Researcher: The surface this binder covers is a patch of hydrophobic strand residues, bordered by charged loops and helix ends, on thiamine-phosphate synthase from Acetobacter.

The target sequence is MSDRVEQASDETTACELYLVTPVVDDGDAFLPVLERALAKLPAAAVRLRLADLPEDRLKRIVTRLRPSVQDRGVALILDSHPSLALSTGCDGVHVDAEDTATARLIVGNDLQLGAFCGTSRDLAMTAGEAGADYVSFGPFTQASEITSDAELVGWWSAVMELPAVAEVTIDAGGDYAAALRPLAKTADFLALGGDEGALSPWSDPAGALAALSGVLTTGL

The starting minibinder, 63 residues long, is MRLFSTLDLYRFMRKVGAHKDKEEYKRLKREFKEYIKEIKKEKGGLTKEEAKELFEEFWEEVR

Computed backbone of the complex, before any changes:
Amino acid sequence: MSDRVEQASDETTACELYLVTPVVDDGDAFLPVLERALAKLPAAAVRLRLADLPEDRLKRIVTRLRPSVQDRGVALILDSHPSLALSTGCDGVHVDAEDTATARLIVGNDLQLGAFCGTSRDLAMTAGEAGADYVSFGPFTQASEITSDAELVGWWSAVMELPAVAEVTIDAGGDYAAALRPLAKTADFLALGGDEGALSPWSDPAGALAALSGVLTTGL
Amino acid sequence: MRLFSTLDLYRFMRKVGAHKDKEEYKRLKREFKEYIKEIKKEKGGLTKEEAKELFEEFWEEVR
């Protein structure tokens, strides 16, 4: 029974956690927040969102935070800023779907390129044709549109080869596992933390981990 | 030196055509993660190059 958690290798073991930061304007201030979250949460990737600052300030933030992400085997994805992602050694960049082709030219073929697609099937297909490595859908709320959200991601999974990220806001006090499980069955990643929700992986990583019980690791 | 993340795995799978059947992709993702589990633990992570080499060995065993 010592590996009962690992025995849950069914339909939920393929879906992984993808964290989205708040808008960061100070790498030193955010660093301890980032490290506490990554110590608790088994993330495959962190998407770093940056305030509107001069490029030298942005470069310092990325450079300050990058080792805490990458040394854990977590991909560092920069929100926008494809040139900066390349020059600072990020693993990838995530851009609006309409900017996918331009971002690919800037970052070359080696960096991961994600595309924001909202709920648009057409944007996602176009982004894939333009060179995205993965697409993101959402942000979704887990309470109000779960059936249509799961249908969108399920459609993508059924007809398209590229991985999908489902970006989700977790409401406090709900049965998050029951609400999010349909998305986890179809998405390759669940993305959390980008907007203020009732439960934030940045302010309450232990609470976020508990909320994901039975969504990312069956048998919890 | 950047370490392997499972975000990289889709590219490995695509290179050999293993991404095309979604149920096979999900199964292979689980199996590869198990395949590298002890080596990754012993080394404290894998570089992207190490993970690529391990994926090639894994693929030769399962294809």

Modeller: The binder's first helix lies across that patch, with Leu7 against target Gln112, Tyr134 and Phe189. All structures and outcomes here are computed predictions, untested by experiment. Each mutant is built on, and compared with, the current lead.

Researcher: What about asparagine in place of Phe4, with isoleucine in place of Arg11? Phe4 has no lasting contact, while Arg11 forms a salt bridge with target Asp133 and hydrogen-bonds to the backbone of target Asn109 and Asp110.

Modeller: The pair is computed to be strongly unfavorable, and no reliable binding pose emerges. Isoleucine cannot supply arginine's polar bonds, a plausible cause, though either edit could contribute.

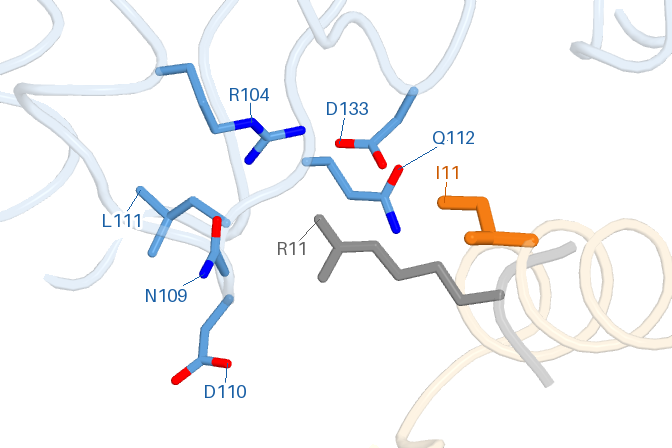
Isoleucine in place of Arg11 near target Asn109, Asp110 and Asp133, with the old side chain gray, the new one orange and target residues blue. Throughout, dashed lines are the polar contacts of just the one model drawn; the text counts only contacts that most of the models share.

Researcher: Suppose arginine goes in place of Phe4 and glutamine in place of Arg30 in the second helix. Neither original residue touches the target consistently.

Modeller: This is predicted to diminish binding, with the binder's placement uncertain. The contacts offer no explanation.

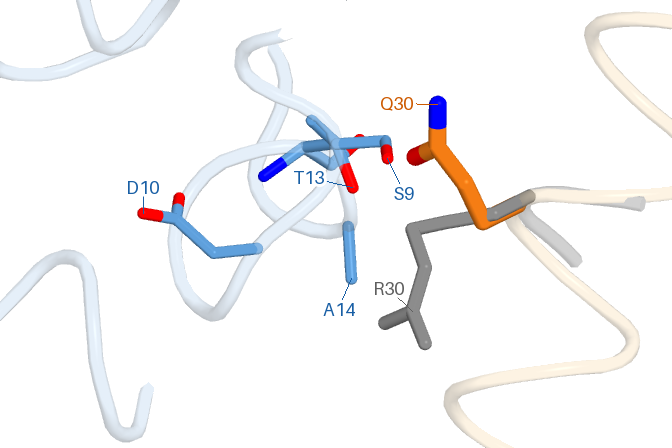
Glutamine in place of Arg30, near target Ser9 and Asp10.

Researcher: And threonine in place of Ser5, with arginine in place of Lys29? Ser5 grazes target Ala44, and Lys29 grazes target Asp188.

Modeller: Together they are predicted to boost binding, and this mutant becomes the current lead. Thr5 nestles against target Val74 and Ala75, while Arg29 only brushes target Ala14 and Glu16. Threonine's extra methyl group may suit that nonpolar spot, but neither edit is isolated.

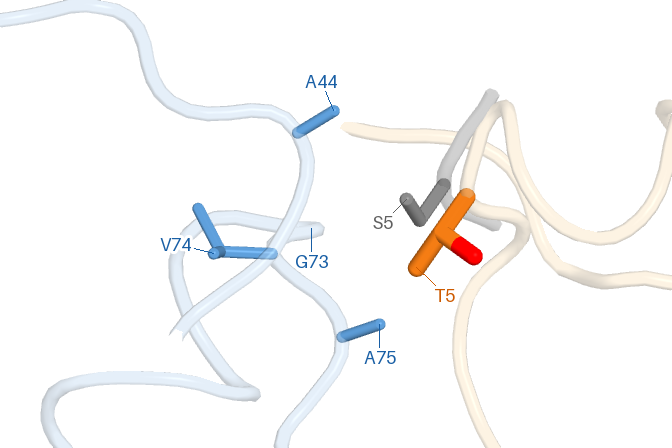
Threonine in place of Ser5, beside target Val74 and Ala75.

Researcher: How does phenylalanine in place of Arg11 fare, with isoleucine in place of Lys33? Arg11 pairs with target Asp133, and Lys33 with target Glu16.

Modeller: The combination is computed to be highly unfavorable and yields no trustworthy pose. Both edits swap a salt-bridging residue for a hydrophobic one, probably leaving the target's acidic groups without partners.

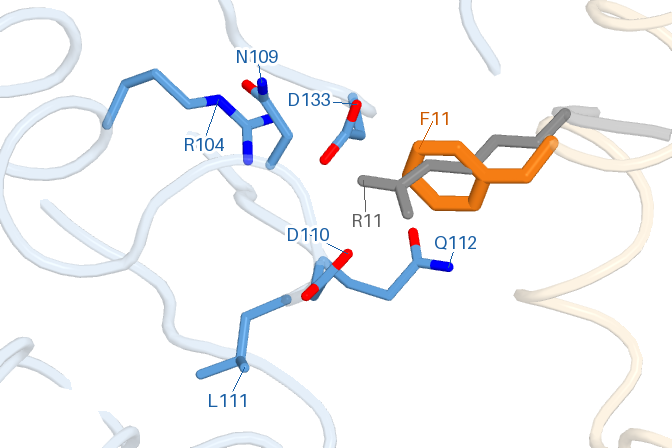
Phenylalanine in place of Arg11, near target Asp110 and Asp133.

Researcher: Take glutamate in place of Arg2 and proline in place of Lys22. Arg2 hydrogen-bonds to the backbone of target Gly89 and Cys90; Lys22 does so at target Met160 and touches target Ser157.

Modeller: Predicted binding is essentially unchanged, so the current lead stays. Glu2 loses steady contact, and Pro22 rests on target Ala158. The old bonds seem dispensable, unless the edits offset each other.

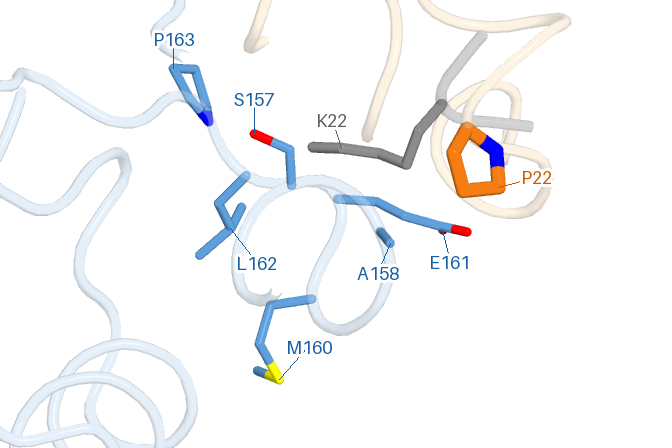
Proline in place of Lys22, near target Ser157, Ala158 and Met160.

Researcher: What happens with alanine in place of Gly17, a first-helix residue with no stable target contact?

Modeller: That edit is predicted to boost binding greatly and gives a new current lead. Ala17 meets target Glu161, the pose shifts, and binder Asp8 gains a hydrogen bond to target Gln112, though a few other contacts disappear. Alanine favors helices more than glycine does, so it may steady this one as well as adding contact.

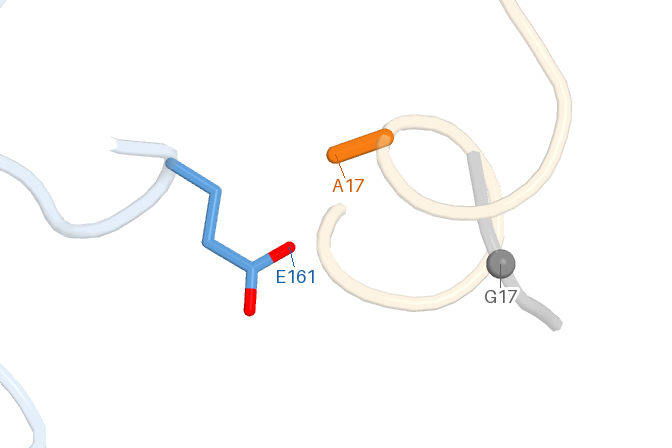
Alanine in place of Gly17, beside target Glu161.

Researcher: Consider glutamate in place of Asp8 and lysine in place of Arg30. Asp8 has that bond to target Gln112, and Arg30 now forms a salt bridge with target Asp10.

Modeller: Although both keep their charge, the pair is computed to be very unfavorable. Glu8 loses the bond and approaches the like-charged target Asp91, while Lys30 merely skims target Asp10 and its neighbors. Binder Leu7 also loses a backbone hydrogen bond to target Gln112. Side-chain length and shape probably matter at one or both positions.

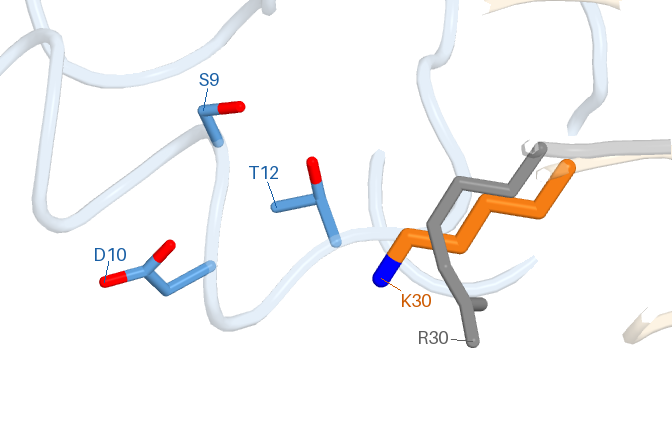
Lysine in place of Arg30, near target Ser9, Asp10 and Thr12.

Researcher: What of leucine in place of Ala18, which makes no regular contact with the target?

Modeller: It is computed to be neutral and is not kept. Leu18 also stays clear of the target, so its extra bulk presumably has nothing to engage.

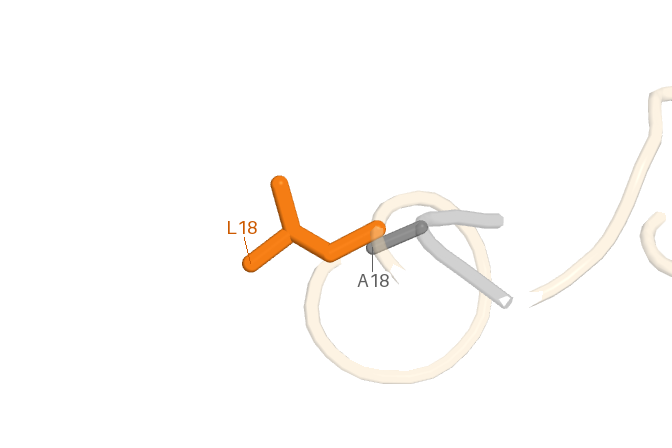
Leucine in place of Ala18, with no target residue close enough to draw.

Researcher: How about lysine in place of Asp8, with phenylalanine in place of Tyr10? Asp8 bonds to target Gln112; Tyr10 lies against target Pro163, Asp188 and Phe189, hydrogen-bonding to that aspartate.

Modeller: These edits are predicted to diminish binding sharply, leaving no dependable pose. One lengthens a side chain and reverses its charge, the other removes a hydroxyl, and either might be responsible.

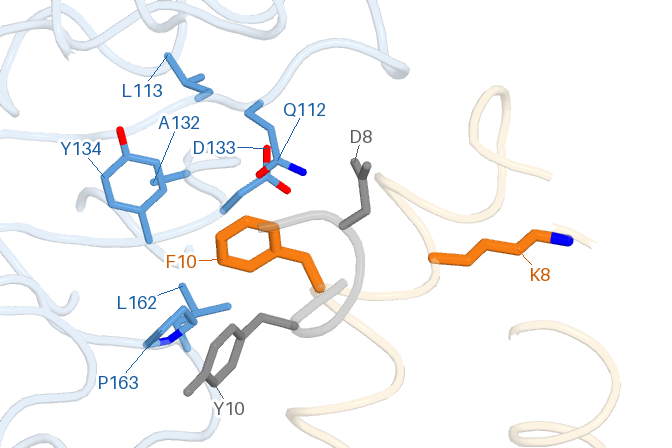
Lysine in place of Asp8 and phenylalanine in place of Tyr10, near target Gln112, Tyr134 and Pro163.

Researcher: Then lysine in place of Arg11, with leucine in place of Lys22? Arg11 still bonds to target Asp133 and the Asn109 loop. Lys22 hydrogen-bonds to the backbone of target Ser157 and Met160.

Modeller: This mutant is computed to be favorable and takes over as the current lead. Lys11 keeps the salt bridge and bonds to the backbone of target Asn109 and Leu111, though it too sits near the positive target Arg104. Leu22 lies against target Ala158, Val159 and Glu161. Better nonpolar packing with the charge pair preserved could explain the gain, but the credit cannot be divided.

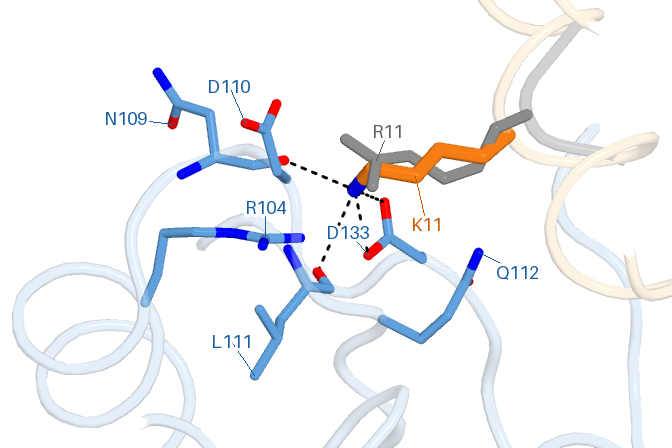
Lysine in place of Arg11, among target Asn109, Leu111 and Asp133.

Researcher: Does isoleucine in place of Tyr35 matter? That second-helix tyrosine has no persistent target contact.

Modeller: Predicted binding stays about level, and the edit is set aside. Ile35 makes no steady contact either, which probably explains the tolerance.

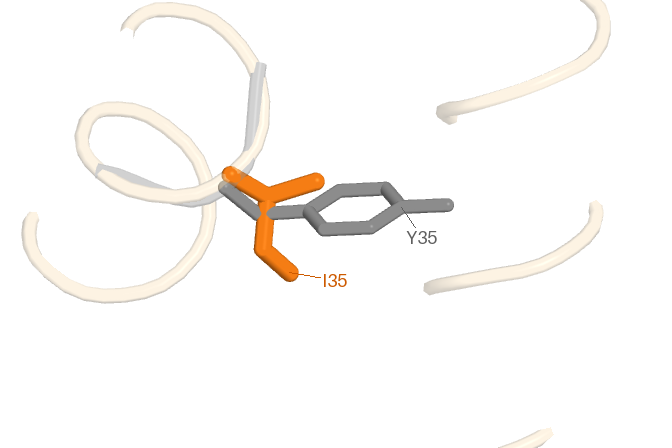
Isoleucine in place of Tyr35, with no target residue within drawing range.

Researcher: And arginine in place of Tyr10, whose ring sits against target Pro163, Asp188 and Phe189?

Modeller: The computed effect is strongly unfavorable. Arg10 gains a salt bridge with target Asp188 but leaves target Pro163; the pose moves, and binder Leu3, Thr6 and Lys11 each lose packing. A charge pair apparently cannot replace the tyrosine's fit.

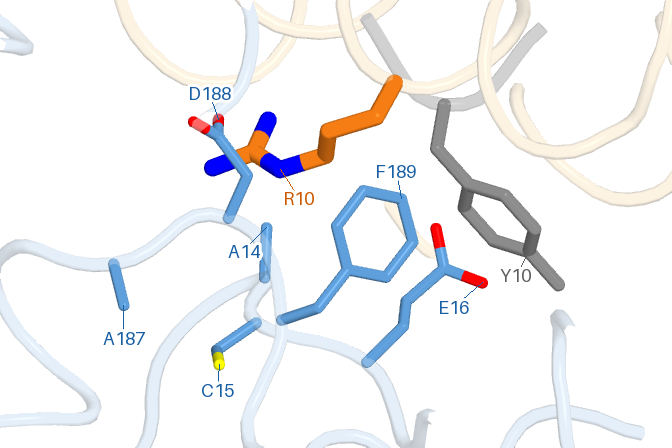
Arginine in place of Tyr10, near target Asp188 and Phe189.

Researcher: What follows from histidine in place of Lys37, which just brushes the target's tail at Thr218, Gly219 and Leu220?

Modeller: The edit is computed to make little difference and is not carried forward. His37 leans on target Leu220, while binder Lys11 loses contact with target Gln112. Touching this tail seems to offer little.

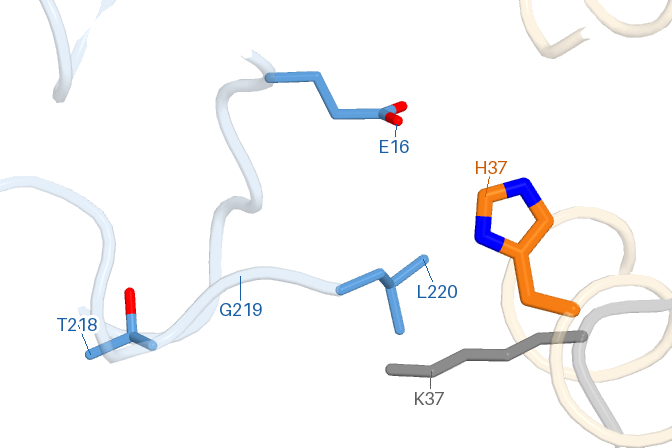
Histidine in place of Lys37, near target Thr218, Gly219 and Leu220.

Researcher: Suppose arginine goes in place of Asp8, the hydrogen-bond partner of target Gln112.

Modeller: That alone is predicted to diminish binding severely, with no convincing pose. Glutamate, lysine and arginine are all longer than aspartate, so this position may need a short side chain, though only arginine appears on its own.

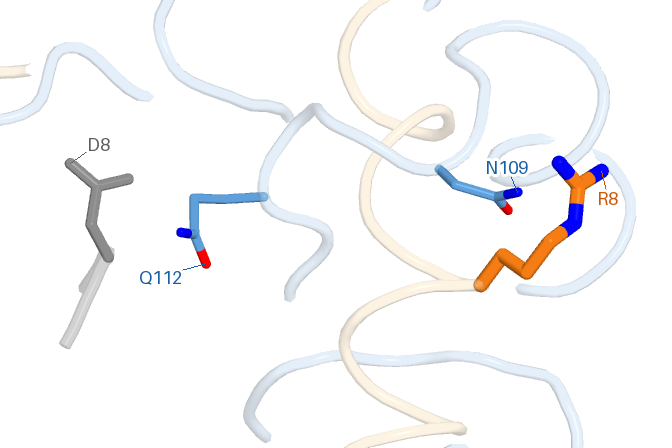
Arginine in place of Asp8, near target Asn109 and Gln112.

Researcher: What about phenylalanine in place of Leu7, with arginine in place of Tyr25? Leu7 contacts target Ile77, Gln112, Tyr134 and Phe189. Tyr25 rests on target Glu161 and hydrogen-bonds to its backbone.

Modeller: The pair is computed to be markedly unfavorable. Phe7 trades target Ile77 for target Tyr18, Ala45 and Ala75, and Arg25 forms a salt bridge with target Glu161. Binder Thr5, Tyr10 and Ala17 each lose packing, suggesting that one or both edits disturb the wider fit.

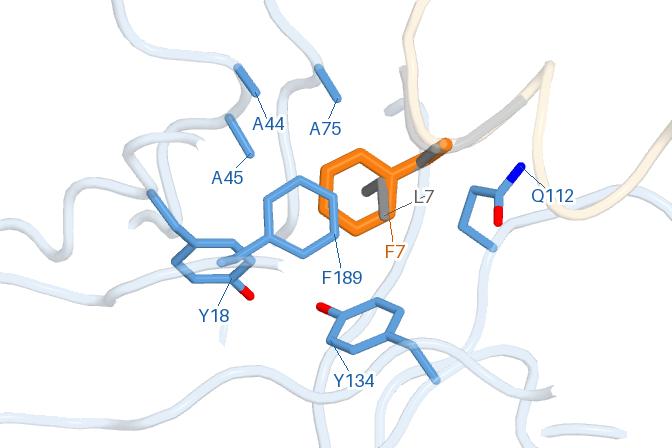
Phenylalanine in place of Leu7, among target Tyr18, Ala45, Tyr134 and Phe189.

Researcher: And phenylalanine in place of Leu7 by itself, on that same patch around target Tyr134 and Phe189?

Modeller: Predicted binding hardly moves, and the current lead stands. Phe7 makes the same contacts as in the pair, so the patch seems to accept a ring. That implicates arginine in place of Tyr25, alone or in combination, in the previous loss. Binder Asp8 also loses its bond to target Gln112, suggesting that this bond alone does not explain the aspartate's value.

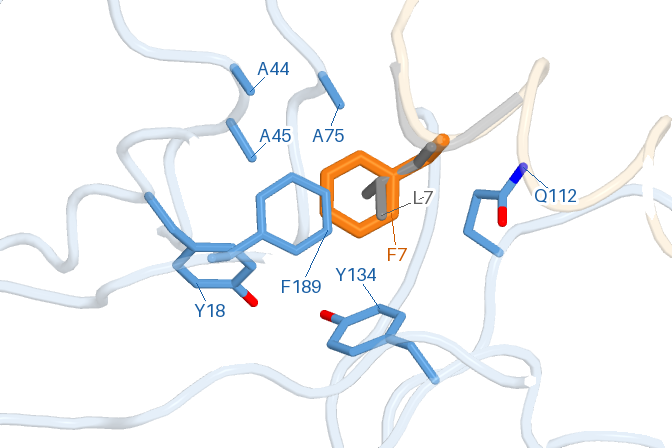
Phenylalanine in place of Leu7 as a single edit, near target Ala75, Gln112 and Tyr134.

Researcher: Which design comes out best overall?

Modeller: The one carrying Thr5, Lys11, Ala17, Leu22 and Arg29. It is predicted to bind far better than the start, with a confidently modelled interface in which Arg29 pairs with target Asp188.

Its sequence is MRLFTTLDLYKFMRKVAAHKDLEEYKRLRREFKEYIKEIKKEKGGLTKEEAKELFEEFWEEVR

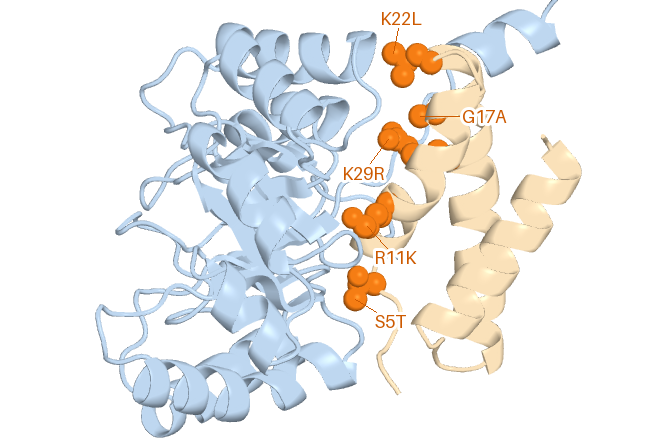
The final complex, with the target pale blue, the binder pale orange and side chains that differ from the start as orange spheres.

Researcher: So what does this target want from a binder?

Modeller: The predictions favor a first helix with leucine or phenylalanine at position 7, against target Tyr134 and Phe189, a short aspartate at 8 beside target Gln112, and tyrosine at 10 against target Pro163. They also favor a positive side chain at 11 for target Asp133, and alanine at 17 and probably tyrosine at 25 against target Glu161. Thr5 and Leu22 add nonpolar contact, though each arrives with another edit.

They argue against longer side chains at 8, probably against hydrophobic ones at 11, and against trading either of those tyrosines for arginine, even when a salt bridge results. The edits at positions 18, 35 and 37 leave predicted binding much the same.